Researcher: The binder, a nanobody, covers a mostly helical surface, with an adjoining strand and loops, on Sphingomonas excinuclease ABC subunit C.

The target sequence: MPAKAGTSGEEGPHLPGWTYIMTNKPRGVLYIGVTAALNQRVQQHREGKGSSFCARYNLTRLVLAEPHDSIDDAIVREKRLKEWRRAWKIALIEETNPEWRDLFGEVWE

The starting nanobody: QVQLVESGGGLVQVGGSLRLSCVVSGSISTKPIMGWYRQAPGKRREMVADILYVGIADYAGSVKGRFTISRDNAKKTSYLQMNNVKPEDTGVYYCRLLGLLSYWGQGTQVTVSS

Predicted structure:
Amino acid sequence: MPAKAGTSGEEGPHLPGWTYIMTNKPRGVLYIGVTAALNQRVQQHREGKGSSFCARYNLTRLVLAEPHDSIDDAIVREKRLKEWRRAWKIALIEETNPEWRDLFGEVWE
Amino acid sequence: QVQLVESGGGLVQVGGSLRLSCVVSGSISTKPIMGWYRQAPGKRREMVADILYVGIADYAGSVKGRFTISRDNAKKTSYLQMNNVKPEDTGVYYCRLLGLLSYWGQGTQVTVSS
């Protein structure tokens, strides 16, 4: 198998698979998702079309995005994060996004 | 240019111990997660352990209680202490940085012999 793009990562993510977290406000309700097309999927969430949970709690702010070489890796990561305590998820978000900024439009695909 | 260099791999007997290290060189502007993954021949690469900058660690079920991940932020180094190793722990072990970008090391072979 050829080496995956991004293995020595200077060009950013080139391969399908994102694990991401949506929220409504800093330290608010958290939704963990997986997608091959981050910008398109987050736009769906912002329009209330992403999931019933996200629509119910108005989770429109993208606060974490993690690239993966494949969607399978992203799914594994999502499953791990869903088992984490809330405090751990908040710590993860705040390590890279301490101001809980909406990252939509700032993450490259 | 960010580079990750693993060391400490090799041959280890069942029930034995081995310590892997991953040193990060280059400029990193964020506080990425440091992780260890492994891949056995013919299998998909699987997560072994991840550790946040603040030291919160998560483990795959198959290694929980046997492996310990740690990091030294001043040295930009992560460690994987592998205790009570089993044949199924054989594989190439990769360190990873995960943030807005993902970086991988070249891998180091661990072979568990009986």

Modeller: All structures and binding outcomes here are computational estimates, not measurements. Numbering is sequential along each chain, with no antibody scheme. Binder R44, R45, D50 and D58 form salt bridges with the target, while binder L52 and I56 lie against the patch formed by target W84, W88, A91 and L92.

Researcher: The first round is K31->Y/S102->I. In CDR1, K31 grazes target E95 and T96; in CDR3, S102 grazes target G6 and P67. What happens?

Modeller: Predicted binding is improved, and this becomes the running best. Y31 rests against target E95 and I102 brushes target P67, H68 and D69, though binder R96 loses its hydrogen bond to H68. The ring's packing may help, but neither replacement is isolated.

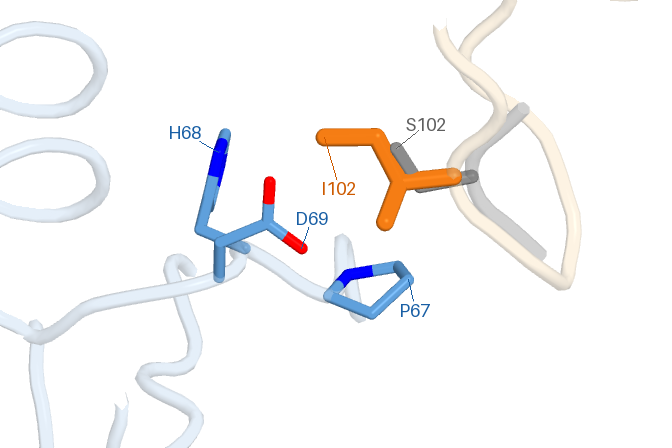
S102->I, with the old side chain gray, the new one orange, and target P67, H68 and D69 blue. In every panel, a dashed line is a polar contact in that particular model; the text goes by what most predictions agree on, which may be fewer bonds.

Researcher: What about L100->F, where the CDR3 leucine skims target P67?

Modeller: Predicted binding is unchanged, so leucine stays. The ring also only skims P67, probably adding little buried surface.

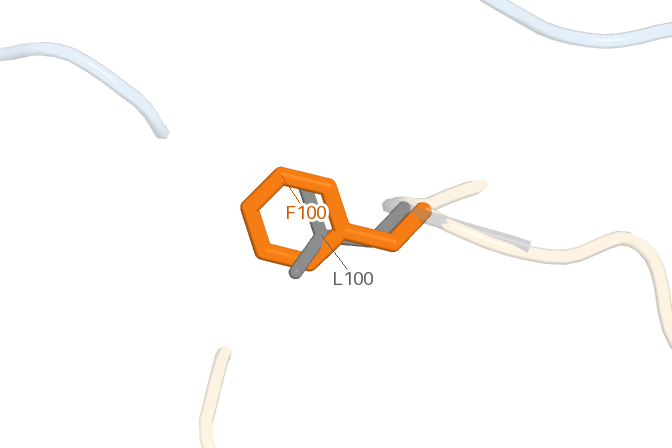
L100->F, with no target residue near enough to draw.

Researcher: And G99->I/L100->V? Both original residues lightly touch target P67.

Modeller: The pair is predicted to be very damaging, and no reliable binding arrangement emerges. Two beta-branched residues may restrict the loop's backbone.

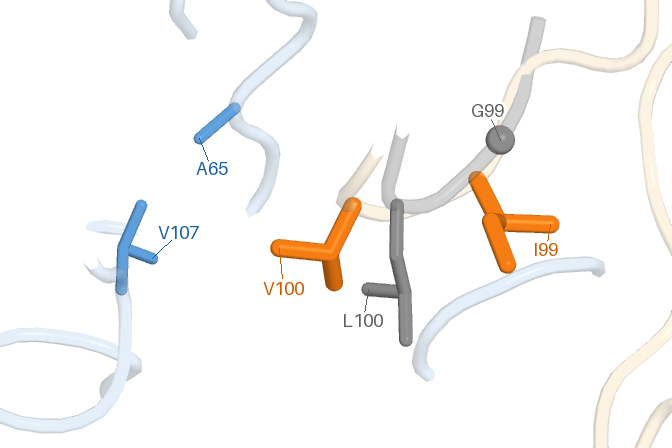
G99->I/L100->V with target A65 and V107.

Researcher: In CDR2, L52 nestles against target W84, A91, L92 and E95. What does L52->P do?

Modeller: The nanobody is far less likely to bind, by the model, and cannot be placed with confidence. Proline probably sacrifices leucine's hydrophobic fit and constrains the backbone.

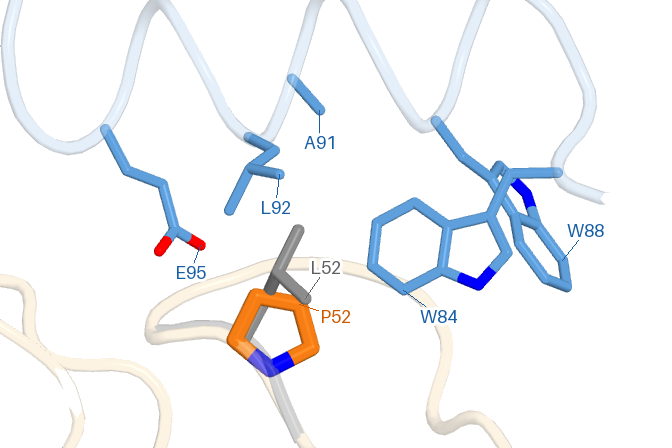
L52->P laid onto the earlier pose, with target W84, W88, A91, L92 and E95.

Researcher: Y31->D/L52->I changes that leucine and the tyrosine lying on target E95. How does it fare?

Modeller: It underperforms badly in silico, with no dependable placement. Aspartate may repel E95, and isoleucine's branching may fit the patch poorly.

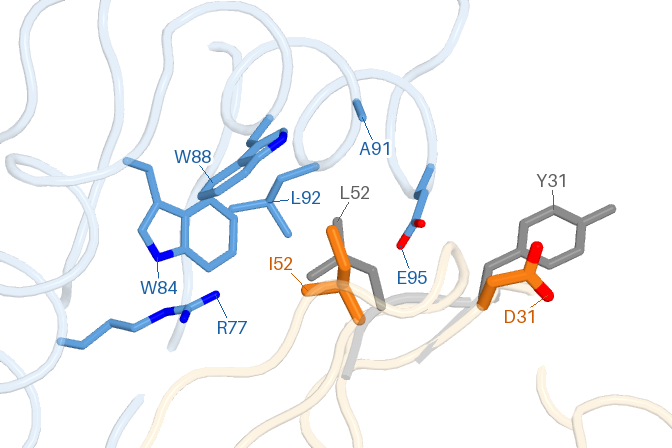
Y31->D/L52->I with target R77, W84, W88, A91, L92 and E95.

Researcher: And I56->L, where the CDR2 isoleucine leans on target W88?

Modeller: Predicted binding is greatly reduced, leaving the arrangement uncertain. These residues are isomers, so shape seems to matter beyond hydrophobicity.

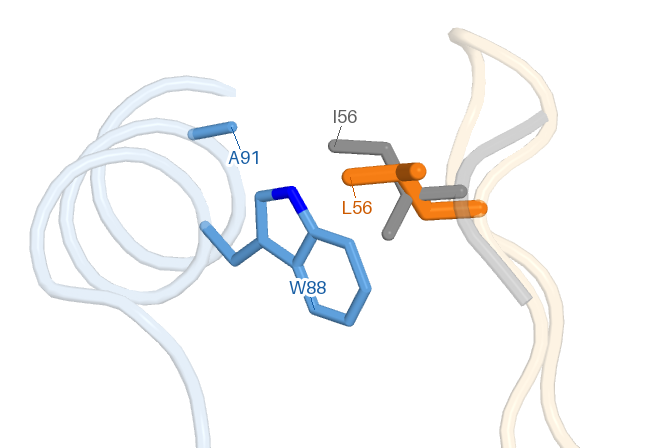
I56->L with target W88 and A91.

Researcher: D50 forms a salt bridge with target R77, and L101 grazes target P67. What of D50->S/L101->M?

Modeller: The modelled interaction gets much weaker, with no trustworthy geometry. Losing the charge pair is a plausible cause, though the replacements are not separated.

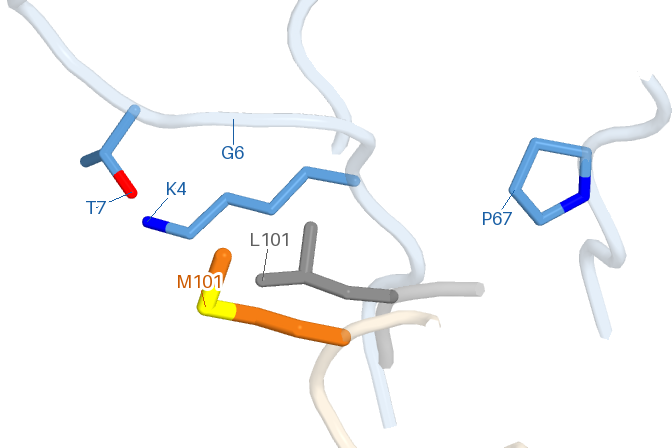
L101->M with target K4, G6, T7 and P67.

Researcher: How about Y31->H/G99->S, changing the ring on target E95 and the glycine skimming target P67?

Modeller: Predicted binding is sharply reduced. H31 only brushes target E95 and T96, and S99 makes no lasting contact, although binder I102 settles against P67. Lost tyrosine packing or lost glycine flexibility could be responsible.

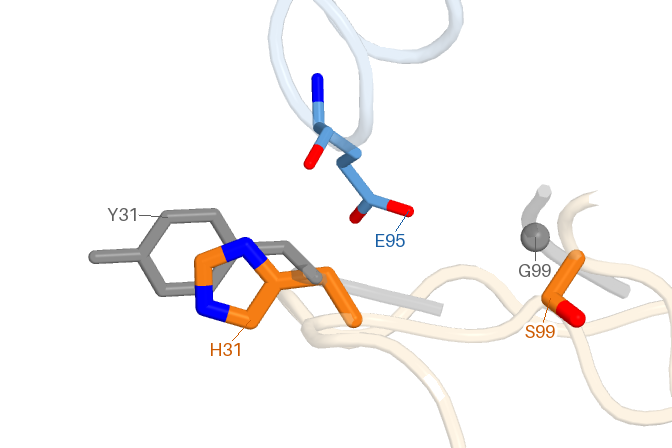
Y31->H/G99->S with target E95.

Researcher: And L52->F/Y59->L? The leucine sits on the hydrophobic patch, while Y59 now just grazes target R80.

Modeller: This variant is far less likely to bind, by the model. Its placement is unresolved, perhaps because phenylalanine is too bulky for the patch.

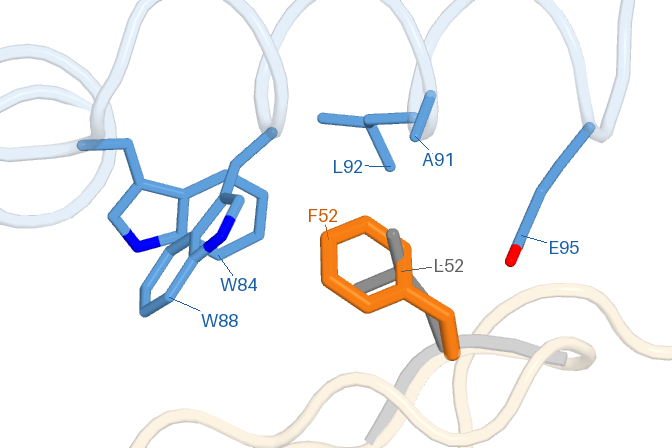
L52->F laid onto the earlier pose, with target W84, W88, A91, L92 and E95.

Researcher: In CDR1, I33 rests on target L92. What follows from I33->T?

Modeller: It outperforms the running best in silico and takes its place. The nanobody shifts, T33 lightly touches target R77, L92 and E95, and binder L98 gains packing against R77. A smaller, polar residue may suit these charged neighbours and allow the shift.

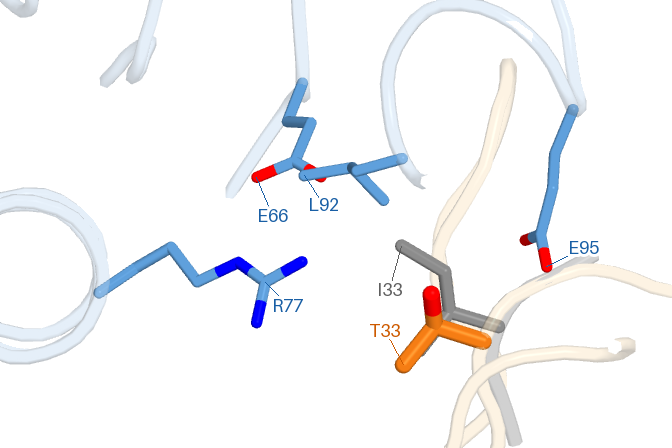
I33->T with target E66, R77, L92 and E95.

Researcher: L52 now lies against target W84, A91 and L92. What about L52->T?

Modeller: The modelled interaction gets weaker. T52 keeps the W84 contact and hydrogen-bonds to target E95; binder W104 meets target P2, and a like-charge approach between binder R96 and target R77 disappears. These gains apparently cannot repay the lost packing on A91 and L92.

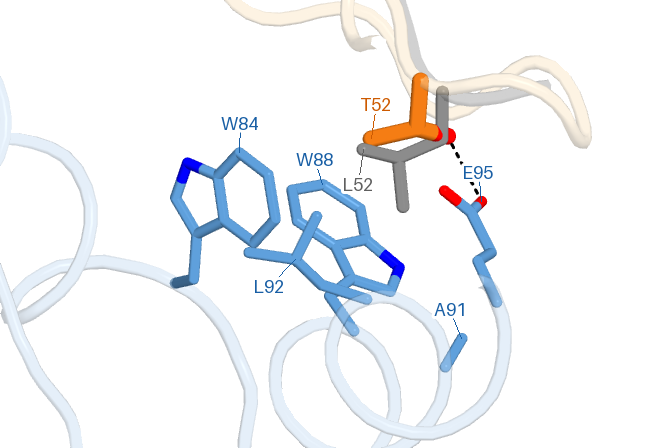
L52->T with target W84, W88, A91, L92 and E95.

Researcher: And T30->G/L100->F? T30 has no stable target contact, and L100 skims target P67.

Modeller: The pair is predicted to be tolerated, but is not kept. G30 makes no steady contact either, while F100 rests on target T96 and binder Y31 on target E95. This extra packing seems to add little.

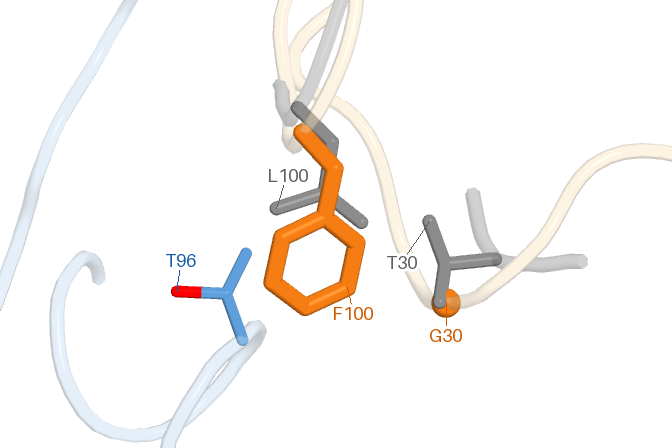
T30->G/L100->F with target T96.

Researcher: What of L100->F/L101->S, where both leucines graze target P67?

Modeller: Predicted binding is about the same, so the running best stands. F100 again meets target T96 and S101 brushes P67, suggesting both positions are peripheral.

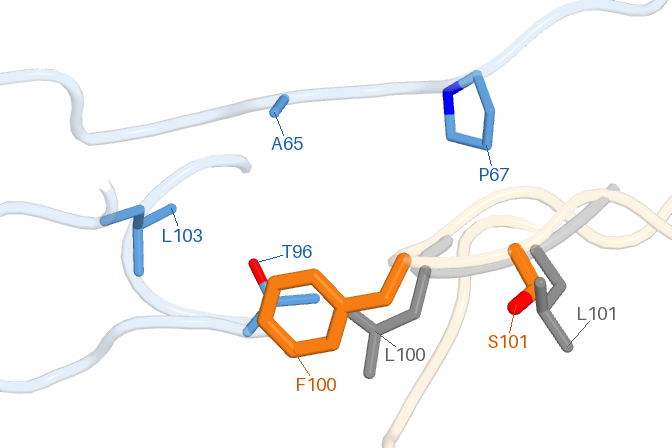
L100->F/L101->S with target A65, P67, T96 and L103.

Researcher: And L101->S alone, at that light contact with target P67?

Modeller: It is predicted to be tolerated, without displacing the running best. Serine skims target P2 and P67, so the leucine's bulk probably contributes little.

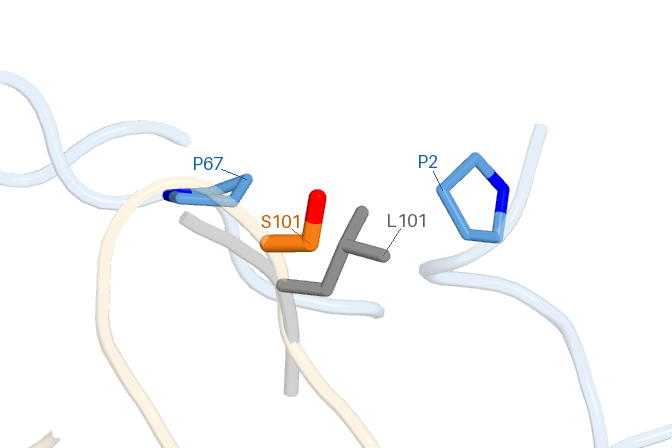
L101->S with target P2 and P67.

Researcher: What does L52->F do alone, where leucine contacts target W84, A91 and L92?

Modeller: It is predicted to be severely damaging, and no convincing complex forms. This round isolates phenylalanine, supporting the idea that the ring does not fit.

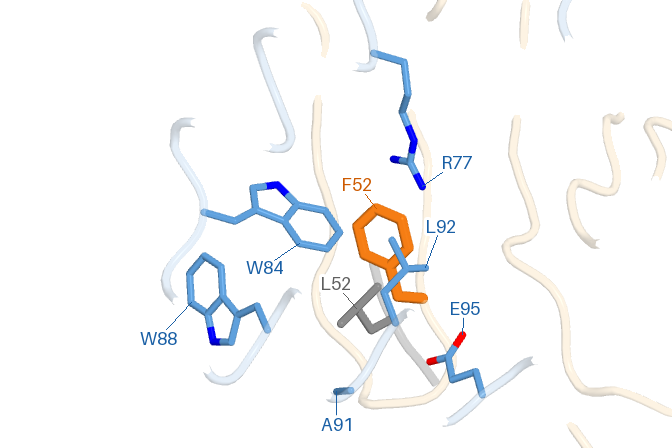
L52->F with target R77, W84, W88, A91, L92 and E95.

Researcher: And T33->M, where threonine brushes target R77, L92 and E95?

Modeller: The modelled interaction gets much weaker. M33 presses against R77, while binder L98 loses its packing on target H68 and R77. Binder Y59 gains a backbone hydrogen bond to target R80, and binder I102 meets target P67 and H68. The long methionine may crowd L98 out of position.

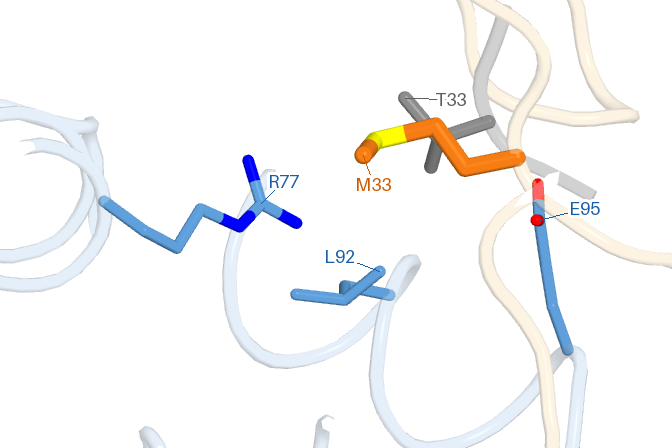
T33->M with target R77, L92 and E95.

Researcher: Y31->K/T33->A changes that same threonine and a tyrosine now lacking steady target contact. What results?

Modeller: It underperforms in silico. K31 grazes target E95 and T96, and A33 grazes target R77 and E95. Binder R96 leaves R77 to hydrogen-bond with target H68 and the P67 backbone, and binder I102 rests on P67, but binder L98 loses packing on target E66 and H68. That loss may outweigh the gains; neither replacement is isolated.

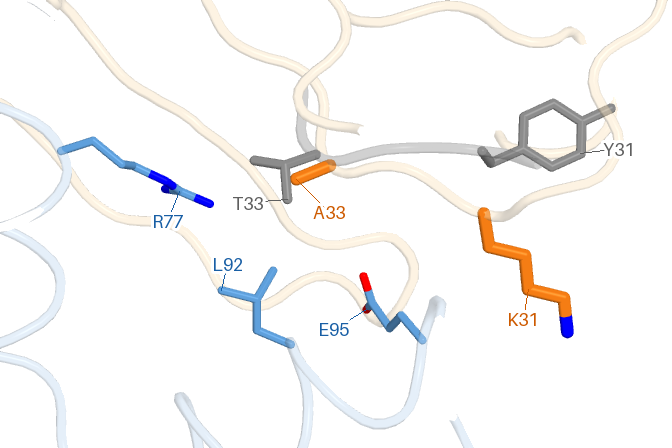
Y31->K/T33->A with target R77, L92 and E95.

Researcher: How about Y59->H/I102->S? Y59 skims target R80, and I102 skims target P67, H68 and D69.

Modeller: Predicted binding is essentially unchanged, and the pair is not kept. H59 makes a backbone hydrogen bond to R80, and S102 brushes target G6 and P67. Binder R96 again trades its closeness to target R77 for hydrogen bonds with P67 and H68. The contacts do not explain the lack of gain.

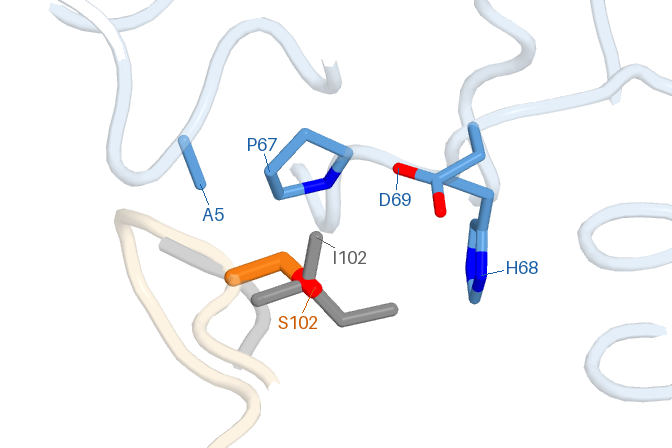
I102->S with target A5, P67, H68 and D69.

Researcher: Which design is best overall?

Modeller: The one carrying K31->Y/I33->T/S102->I. It is far more likely to bind than the start, by the model, and its interface is confidently predicted.

Its sequence: QVQLVESGGGLVQVGGSLRLSCVVSGSISTYPTMGWYRQAPGKRREMVADILYVGIADYAGSVKGRFTISRDNAKKTSYLQMNNVKPEDTGVYYCRLLGLLIYWGQGTQVTVSS

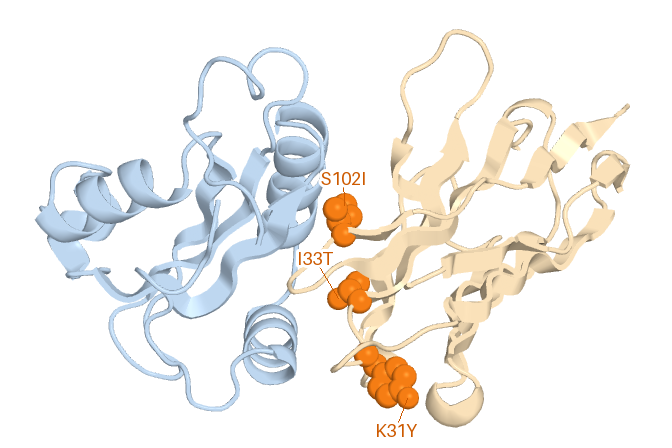
The final complex, target pale blue and binder pale orange, with the side chains from K31->Y/I33->T/S102->I as orange spheres.

Researcher: What does this target want from a binder?

Modeller: The predictions favor matched charges around a closely fitted hydrophobic centre. Binder R44, R45, D50 and D58 pair with target D72, D73, R77 and R80 respectively, though no round isolates these pairs. Binder Y53 and V54 make backbone hydrogen bonds to target E95, binder W104 bonds to target D69, and binder L98 covers target E66, P67, H68 and R77.

On the binder, they favor leucine at 52, isoleucine at 56 and a small, polar threonine at 33. Tyrosine at 31 and glycine at 99 look worth keeping, on evidence from paired replacements only, while 100 and 101 allow some variety. They disfavor reshaping 52 or 56, placing a long side chain at 33 and, probably, removing the negative charge at 50.